Editing a minibinder against an Hpt domain

A methionine lies in the middle of this site, among leucines, phenylalanines and several polar side chains. The target is an Hpt domain-containing protein from Flavobacteriaceae, and the binder is a helical protein of 70 residues. All structures and binding effects here come from computed models of the complex, not from measurements.

Target sequence: MVKNDCFSSEIVDLSFLNEHLSFDMEQYSQMISLFLDQSKEKMVELKENVENEDFPAIKATAHFLKSSFTIMGLKSNYLLVEMETESLNGKDIEKINDLFDRVEDNYSKSIDEYKKILAAI

Starting design: NELLAEIRALYEYVEKNVRSRLLRRILEKFGRYFERIEEEEDEELDEEEEALLDFAYGFLEDLKREIESQ

In silico complex, binder last:
């Protein structure tokens, strides 16, 4: 049984974080837990910013989540890049809402995958 | 690099005050990464390096908040 294979899936890939920081299993468990707490708060914030059409806030929160998703290996980070870009340029709220819905869907699936990883530790 | 200076100050505060051995070991790995970035004379950070620094900053701020709430 290879532990690194347990951390890679179609939705979540922790190889980037492992390459740069080389955490052990207990450290990964702590990092995953902190990420889940932090990202949950930020996803609620992003949803509110989209509902309020607060483009500067959308940009800032999407940028933060983009960095977090990139490091923690969520493969939907490109959607956050598109949200950030749209909030600066076209400000097409219908497009931003569609992008957010897709991010939220991937995020929900990623939470389930991270919970499986935590249970296997 | 102004982001690194902010991270360094925050890191030193958190490292001195964290009580968890697990968190301290995690911080040591971040610390070695920061030292490696500081020792490189590369004036340009790539996107992955910037993302890791942004992530580390947020992580350290969360820990600071936890420390101050105790």
């Amino acid at each position: 049984m290879v532990k690194n294979d347990c951390f890679s899936s179609e939705i979540v890939d922790l190889s980037f974080l492992n390459e740069h920081l080389s955490f052990d299993m207990e450290q990964y468990s702590q990092m995953i837990s902190l990420f889940l707490d932090q990202s949950k708060e930020k996803m609620v914030e992003l949803k509110e910013n989209v509902e309020n059409e607060d483009f500067p806030a959308i940009k800032a929160t999407a940028h933060f989540l983009k960095s977090s998703f990139t490091i923690m290996g969520l493969k939907s980070n490109y959607l956050l890049v598109e949200m950030e870009t749209e909030s600066l340029n076209g400000k097409d709220i219908e497009k931003i809402n569609d992008l957010f819905d897709r991010v939220e869907d991937n995020y929900s699936k990623s939470i389930d995958e991270y919970k499986k990883i935590l249970a296997a530790i | 690099n102004e982001l690194l200076a902010e991270i360094r100050a925050l890191y030193e505060y958190v490292e001195k005050n964290v009580r968890s051995r697990l968190l301290r070991r995690i911080l040591e790995k971040f610390g070695r990464y920061f030292e490696r970035i500081e020792e490189e004379e590369d004036e340009e950070l790539d996107e992955e390096e910037e993302a890791l620094l942004d992530f580390a900053y947020g992580f350290l701020e969360d820990l600071k908040r936890e420390i101050e709430s105790q």

At the start, the binder's second helix lies along target residues Leu21 to Met31. Its third helix also touches target Met31 and covers the target patch from Ser67 to Met72. Each round edits the working design, the best binder so far, and is compared with it.

Round 1. What happens with Leu22 to Val and Leu52 to Phe? Prediction: the modelled interaction gets much stronger, and both edits enter the working design. Val22 keeps leucine's contacts with target Glu26, Gln27 and Gln30. Where Leu52 touches only target Ile71, Phe52 also reaches Phe16 and Leu21. The ring plausibly fills this hydrophobic patch better, though neither edit is tested alone.

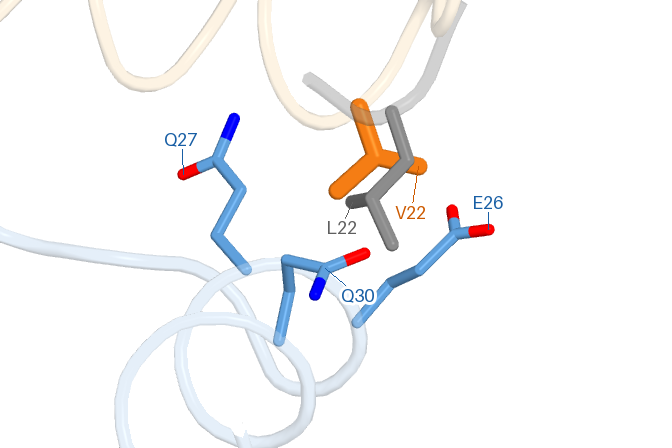
Leu22 to Val beside target Glu26, Gln27 and Gln30, with the old side chain gray, the new one orange and target residues blue. Only one of the repeated predictions is pictured each time, with dashes for its possible hydrogen bonds; the discussion ignores those that don't recur across predictions.

Round 2. What do Val22 to Thr, Glu48 to Leu and Ala51 to Ser do? Prediction: binding is about unchanged, so the working design stays. Thr22 adds a hydrogen bond to target Glu26, while Leu48 gives up one to target His20 but still touches Phe16. Ser51, like alanine, meets target Ser67, Thr70 and Ile71.

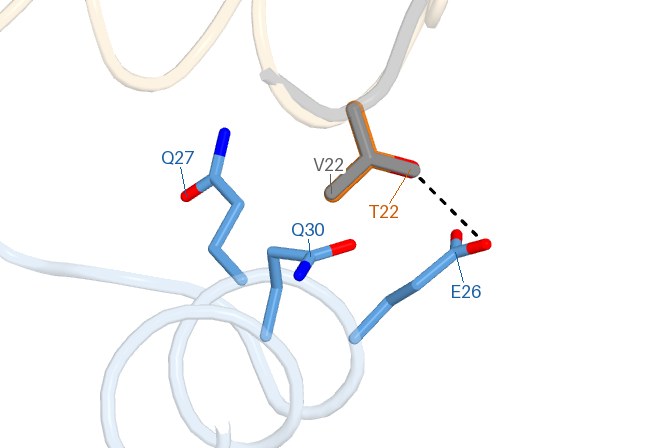
Val22 to Thr beside target Glu26, Gln27 and Gln30.

Round 3. How do Ile26 to Leu, Glu48 to Leu and Phe59 to Tyr fare? Prediction: the modelled interaction gets weaker, and the edits are dropped. Leu26 keeps target Phe23 and Met31 but loses Gln27 and Gln30. Tyr59 keeps target Leu34 but loses Met31. Since Leu48 is tolerated in round 2, poorer fit at 26 or 59 is the likelier cause.

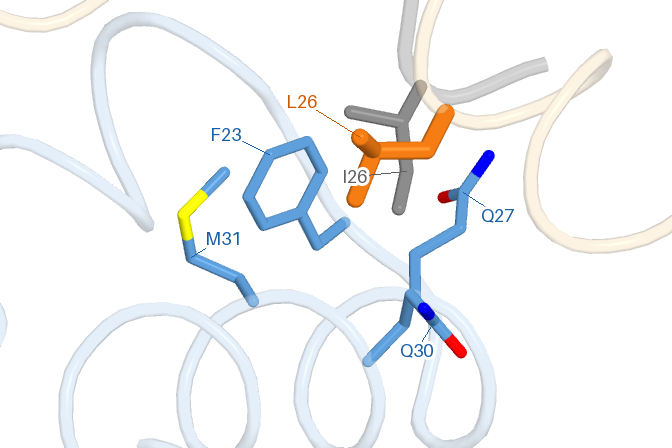
Ile26 to Leu among target Phe23, Gln27, Gln30 and Met31.

Round 4. What follows from Ile26 to Thr, Phe30 to Glu and Phe55 to Ala? Prediction: binding is greatly reduced, and nothing is kept. All three original side chains touch target Met31, and the variant cannot be placed reliably. Smaller or charged replacements probably dismantle this hydrophobic cluster.

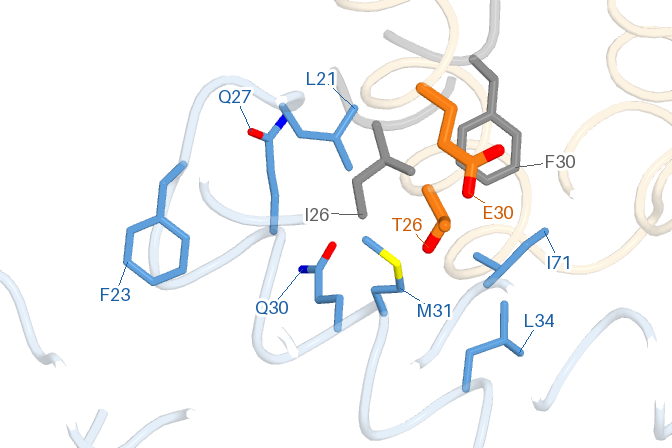
Ile26 to Thr and Phe30 to Glu near target Leu21, Phe23 and Met31.

Round 5. What about Glu15 to Ala with Val22 to Thr? Prediction: the pair is harmless but brings no clear gain, so it is left out. Binder position 15 has no lasting target contact either way. Thr22 again bonds to target Glu26, perhaps merely replacing hydrogen bonds to water.

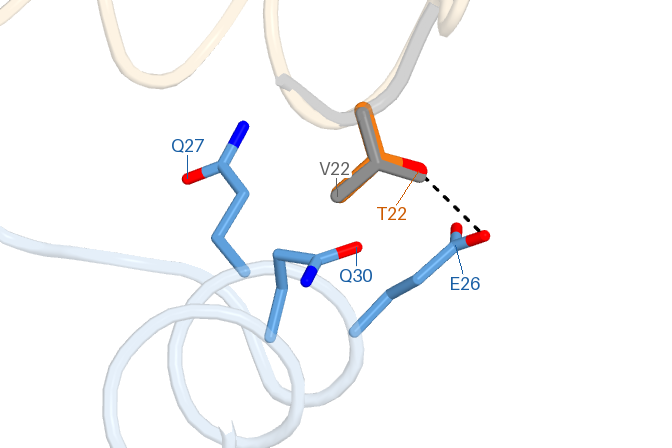
Val22 to Thr with target Glu26, Gln27 and Gln30.

Round 6. How does the binder respond to Phe30 to Tyr, Phe52 to Met and Phe59 to Ser? Prediction: the modelled interaction gets much weaker, and the working design stands. Met52 retains the ring's target partners. However, Tyr30 only grazes target Leu21 and Met31, and Ser59 loses Met31 and scarcely reaches Leu34. Looser packing around that methionine may explain the loss.

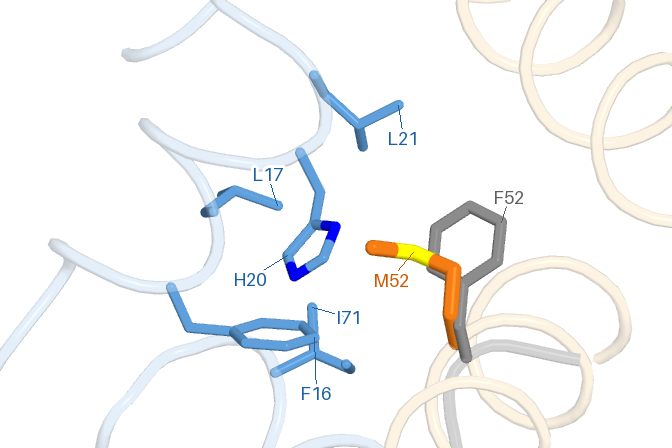
Phe52 to Met near target Phe16, Leu21 and Ile71.

Round 7. What comes of Val22 to Phe, Lys29 to Ile and Tyr33 to His? Prediction: the set is very harmful to binding and is discarded. The binder sits differently, with Phe22 moving from target Glu26, Gln27 and Gln30 to the surface around Leu34, Phe35 and Met72. Ile29 lacks lysine's hydrogen bonds to target Gln27 and the Ser22 backbone, and His33 loses target Phe16. The missing bonds may have helped set the original orientation.

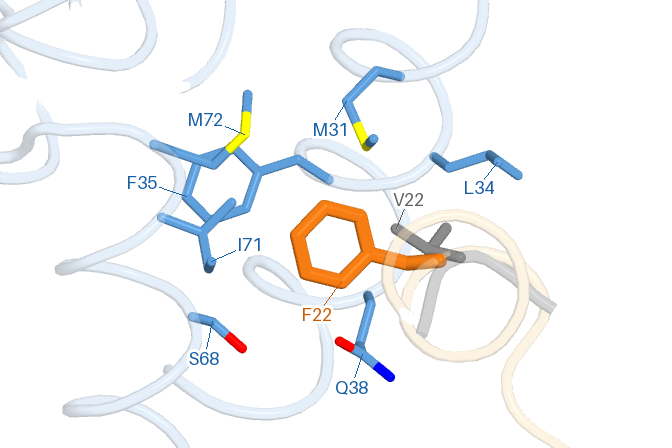
Val22 to Phe near target Met31, Leu34, Phe35 and Met72, with the old binder laid onto the new pose.

Round 8. What is the effect of Ile26 to Tyr, Phe30 to Tyr and Gly58 to Met? Prediction: binding is sharply reduced, and no edit is retained. The model finds no dependable arrangement. In the working design, Ile26 and Phe30 rest against target Met31 and the Gly58 backbone bonds to target Gln38, so larger side chains may crowd the interface.

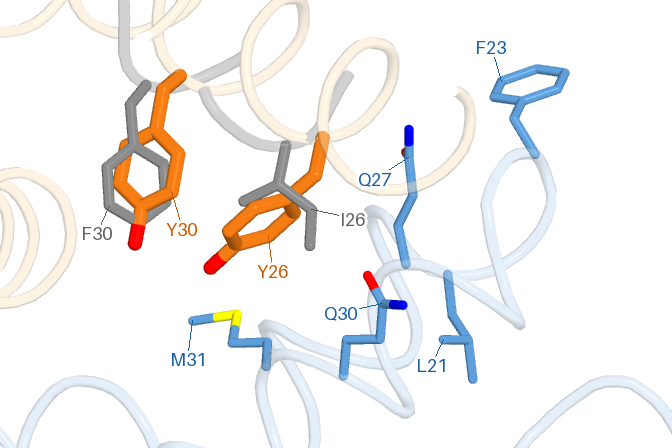
Ile26 to Tyr and Phe30 to Tyr near target Leu21, Phe23 and Met31.

Round 9. What if Phe30 to Tyr is paired with Asp54 to Lys? Prediction: the modelled interaction gets far weaker, so both are dropped. Tyr30 trades target Leu21 for Phe23 while keeping Met31. Lys54 loses aspartate's hydrogen bonds to target His63 and Ser67, which may suit a short acceptor better than a long, positive side chain. Either edit could be responsible.

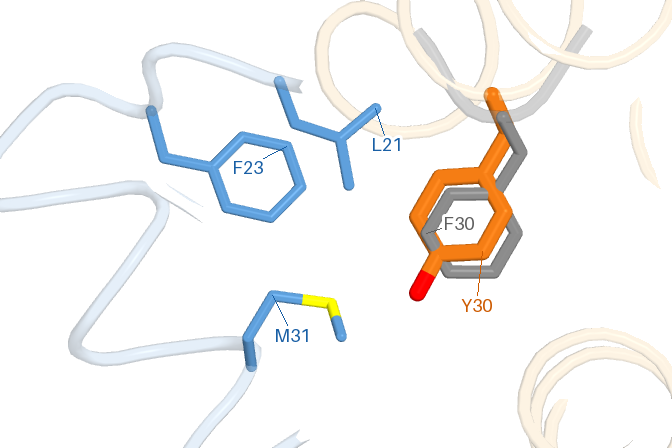
Phe30 to Tyr beside target Leu21, Phe23 and Met31.

Round 10. How do Glu48 to Leu, Ala51 to Ser and Phe59 to Val fare? Prediction: binding is improved, and all three join the working design. Leu48 keeps target Phe16 without the His20 bond, and Ser51 keeps alanine's partners. Val59 only brushes target Met31 and Leu34, where the ring was packed. Elsewhere, binder Lys29 gains a hydrogen bond to the target Leu21 backbone, and binder Asp54 settles against target Ser67. Round 2 hints that Val59 matters, but it is not isolated, and its own contacts do not explain the gain.

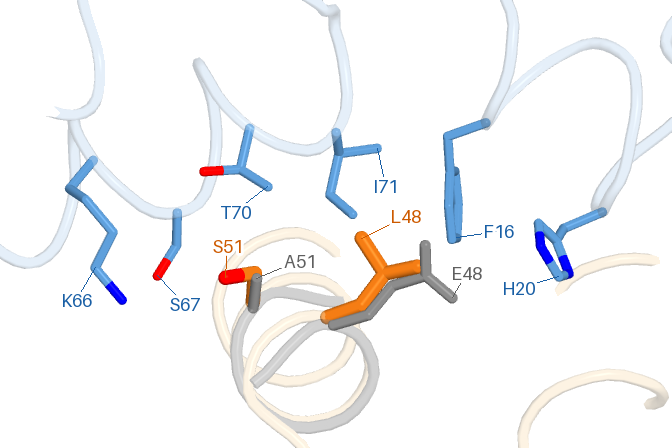
Ala51 to Ser and Glu48 to Leu near target Phe16, His20, Ser67, Thr70 and Ile71.

Round 11. What do Glu2 to Ala and Val22 to Thr do? Prediction: binding is essentially unchanged, and neither is adopted. Binder position 2 has no steady partner on the target, and Thr22 adds its bond to target Glu26 without evident benefit.

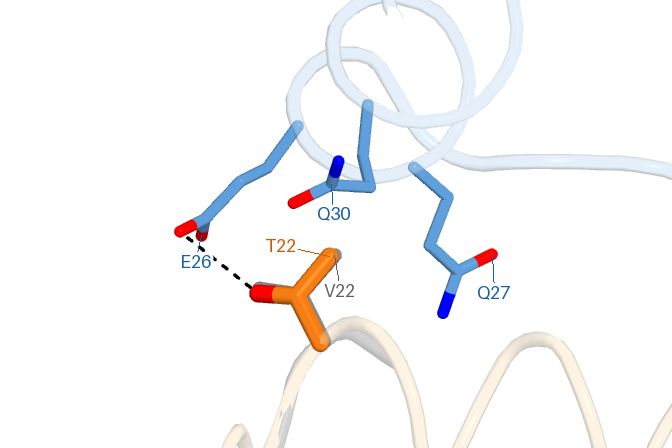
Val22 to Thr next to target Glu26, Gln27 and Gln30.

Round 12. What happens with Arg19 to Pro, Val22 to Thr and Leu63 to Phe? Prediction: the combination is very harmful to binding and is set aside. Thr22 bonds to target Glu26 but loses Gln27 and Gln30, while Phe63 meets target Leu34 more fully than leucine does. Position 19, in a binder loop, makes no steady target contact. Because Thr22 is tolerated elsewhere, proline's rigidity or the bulk of Phe63 may be shifting the helices.

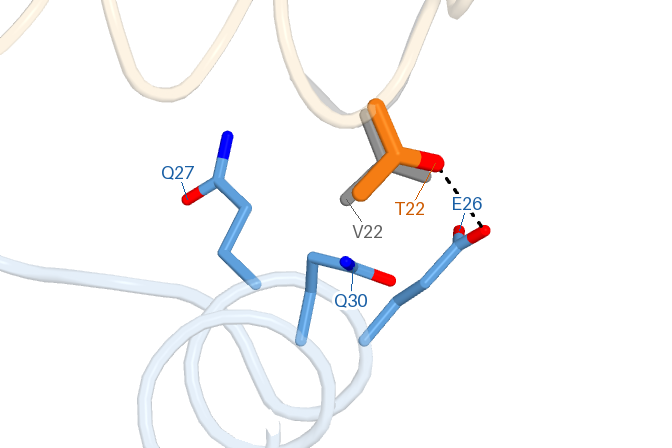
Val22 to Thr shown with target Glu26, Gln27 and Gln30.

Round 13. What about Val22 to Thr, Glu40 to Lys and Glu43 to Gln? Prediction: the modelled interaction stays about level, and the working design remains. The two loop positions have no steady target contact before or after. Thr22 keeps valine's packing and bonds to target Glu26, while binder Asp62 comes near the like-charged target Glu41.

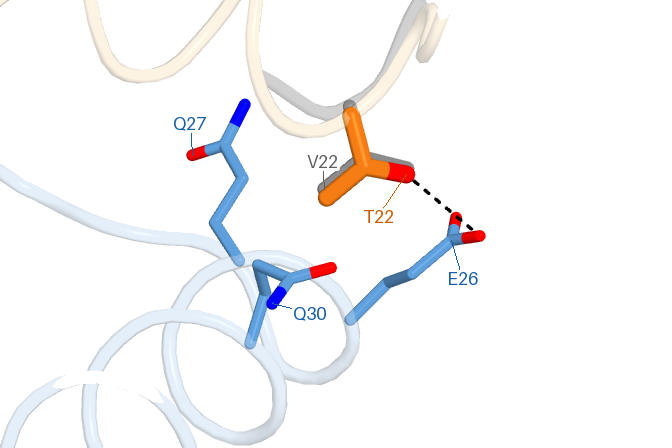
Val22 to Thr near target Glu26, Gln27 and Gln30.

Round 14. What follows from Ile26 to Ser, Phe30 to Tyr and Phe55 to Arg? Prediction: binding is greatly reduced, and the edits are dropped. No trustworthy placement emerges. Phe55 normally nestles among target Met31, Ser68, Ile71 and Met72, where burying a charge is probably costly. The other edits also put polar groups at hydrophobic contacts.

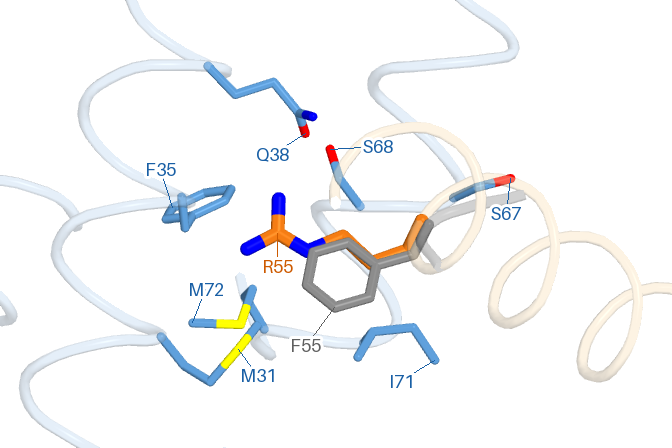
Phe55 to Arg among target Met31, Ser68, Ile71 and Met72, with the variant laid onto the working design's pose.

Round 15. How do Val22 to Ala and Phe52 to Asn affect the complex? Prediction: the modelled interaction gets much weaker, and neither is kept. The binder's position becomes uncertain. Polar asparagine is probably a poor substitute for a ring against target Phe16, Leu21 and Ile71, though alanine may also lose packing near target Gln27 and Gln30.

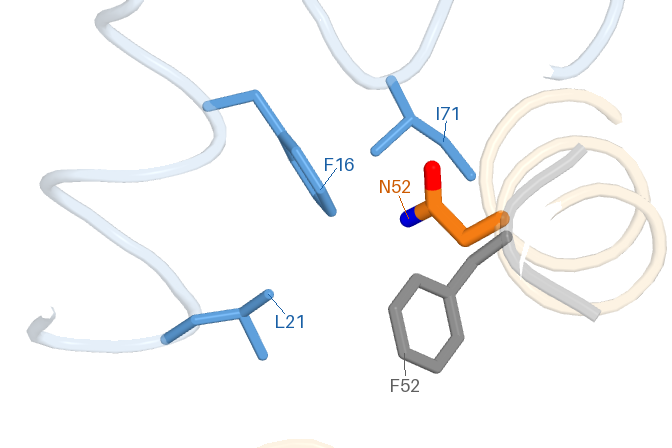
Phe52 to Asn beside target Phe16, Leu21 and Ile71.

Round 16. What comes of Leu48 to Val, Phe55 to Met and Asp62 to Leu? Prediction: binding is reduced, so the working design holds. Val48 still touches target Phe16, but Met55 loses target Met72, and Leu62 cannot make aspartate's hydrogen bond to target Gln38. A new salt bridge from binder Arg65 to target Glu41 apparently does not compensate.

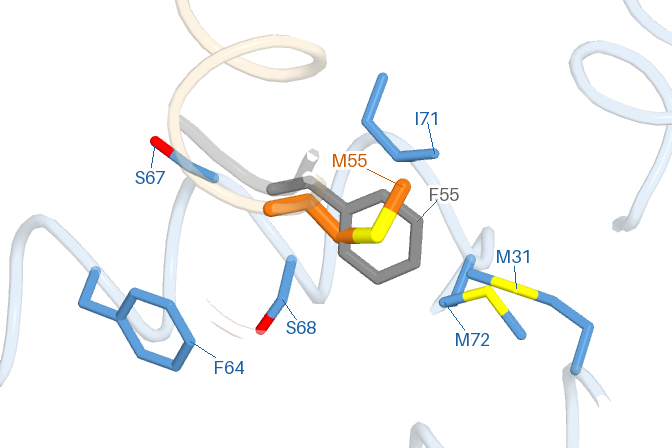
Phe55 to Met among target Met31, Ser68, Ile71 and Met72.

Round 17. What do Leu48 to Lys and Phe55 to Ile do? Prediction: the pair is very harmful to binding and is discarded. The model cannot dock the variant with confidence. Isoleucine may be too short to span target Met31 to Met72 as the ring does, and lysine beside target Phe16 may add to the cost.

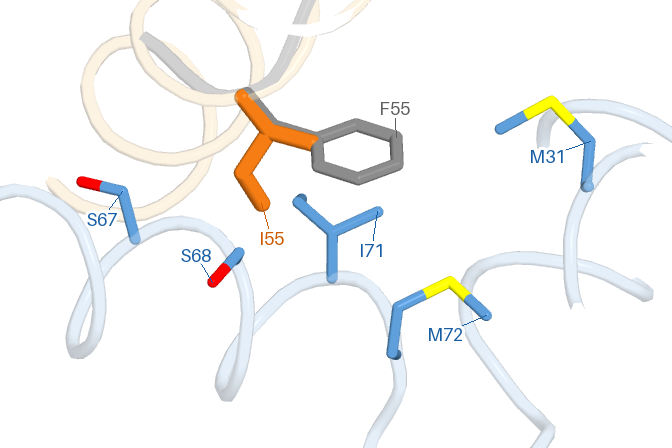
Phe55 to Ile near target Met31, Ile71 and Met72, with the variant laid onto the working design's pose.

The best design is the one from round 10, with predicted binding much improved over the start. It carries Leu22 to Val, Glu48 to Leu, Ala51 to Ser, Leu52 to Phe and Phe59 to Val.

Final design: NELLAEIRALYEYVEKNVRSRVLRRILEKFGRYFERIEEEEDEELDELEESFLDFAYGVLEDLKREIESQ

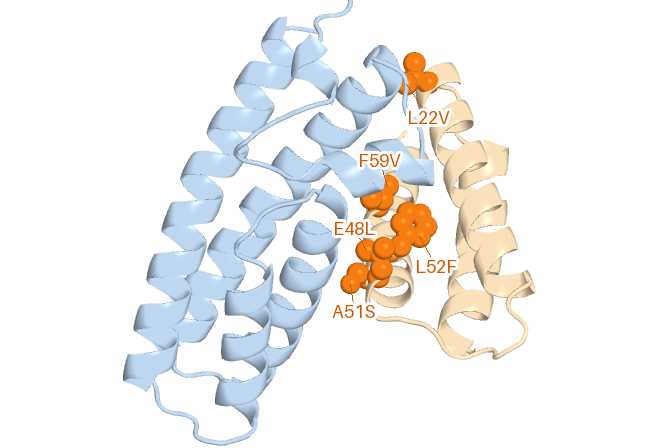
The final complex, with the target pale blue, the binder pale orange and side chains that differ from the start as orange spheres.

The predictions favor a hydrophobic centre: binder Ile26, Phe30 and Phe55 around target Met31, and binder Phe52 against target Phe16, Leu21 and Ile71. Around it they favor hydrogen-bonding side chains, with Lys29 reaching target Gln27 and nearby backbone, Asp54 meeting target His63 and Ser67, and Asp62 meeting target Gln38. Binder position 22 accepts Val or Thr, and Leu48, Ser51 and Val59 are predicted to be helpful together.

Because the edits come in groups, the warnings about single positions are inferences. Every variant that alters binder position 26, 30 or 55 has weaker predicted binding, even when the replacement is hydrophobic. The predictions argue against polar or charged groups in that centre, extra bulk at 58, proline at 19, and removing the hydrogen bonds at 29, 54 and 62.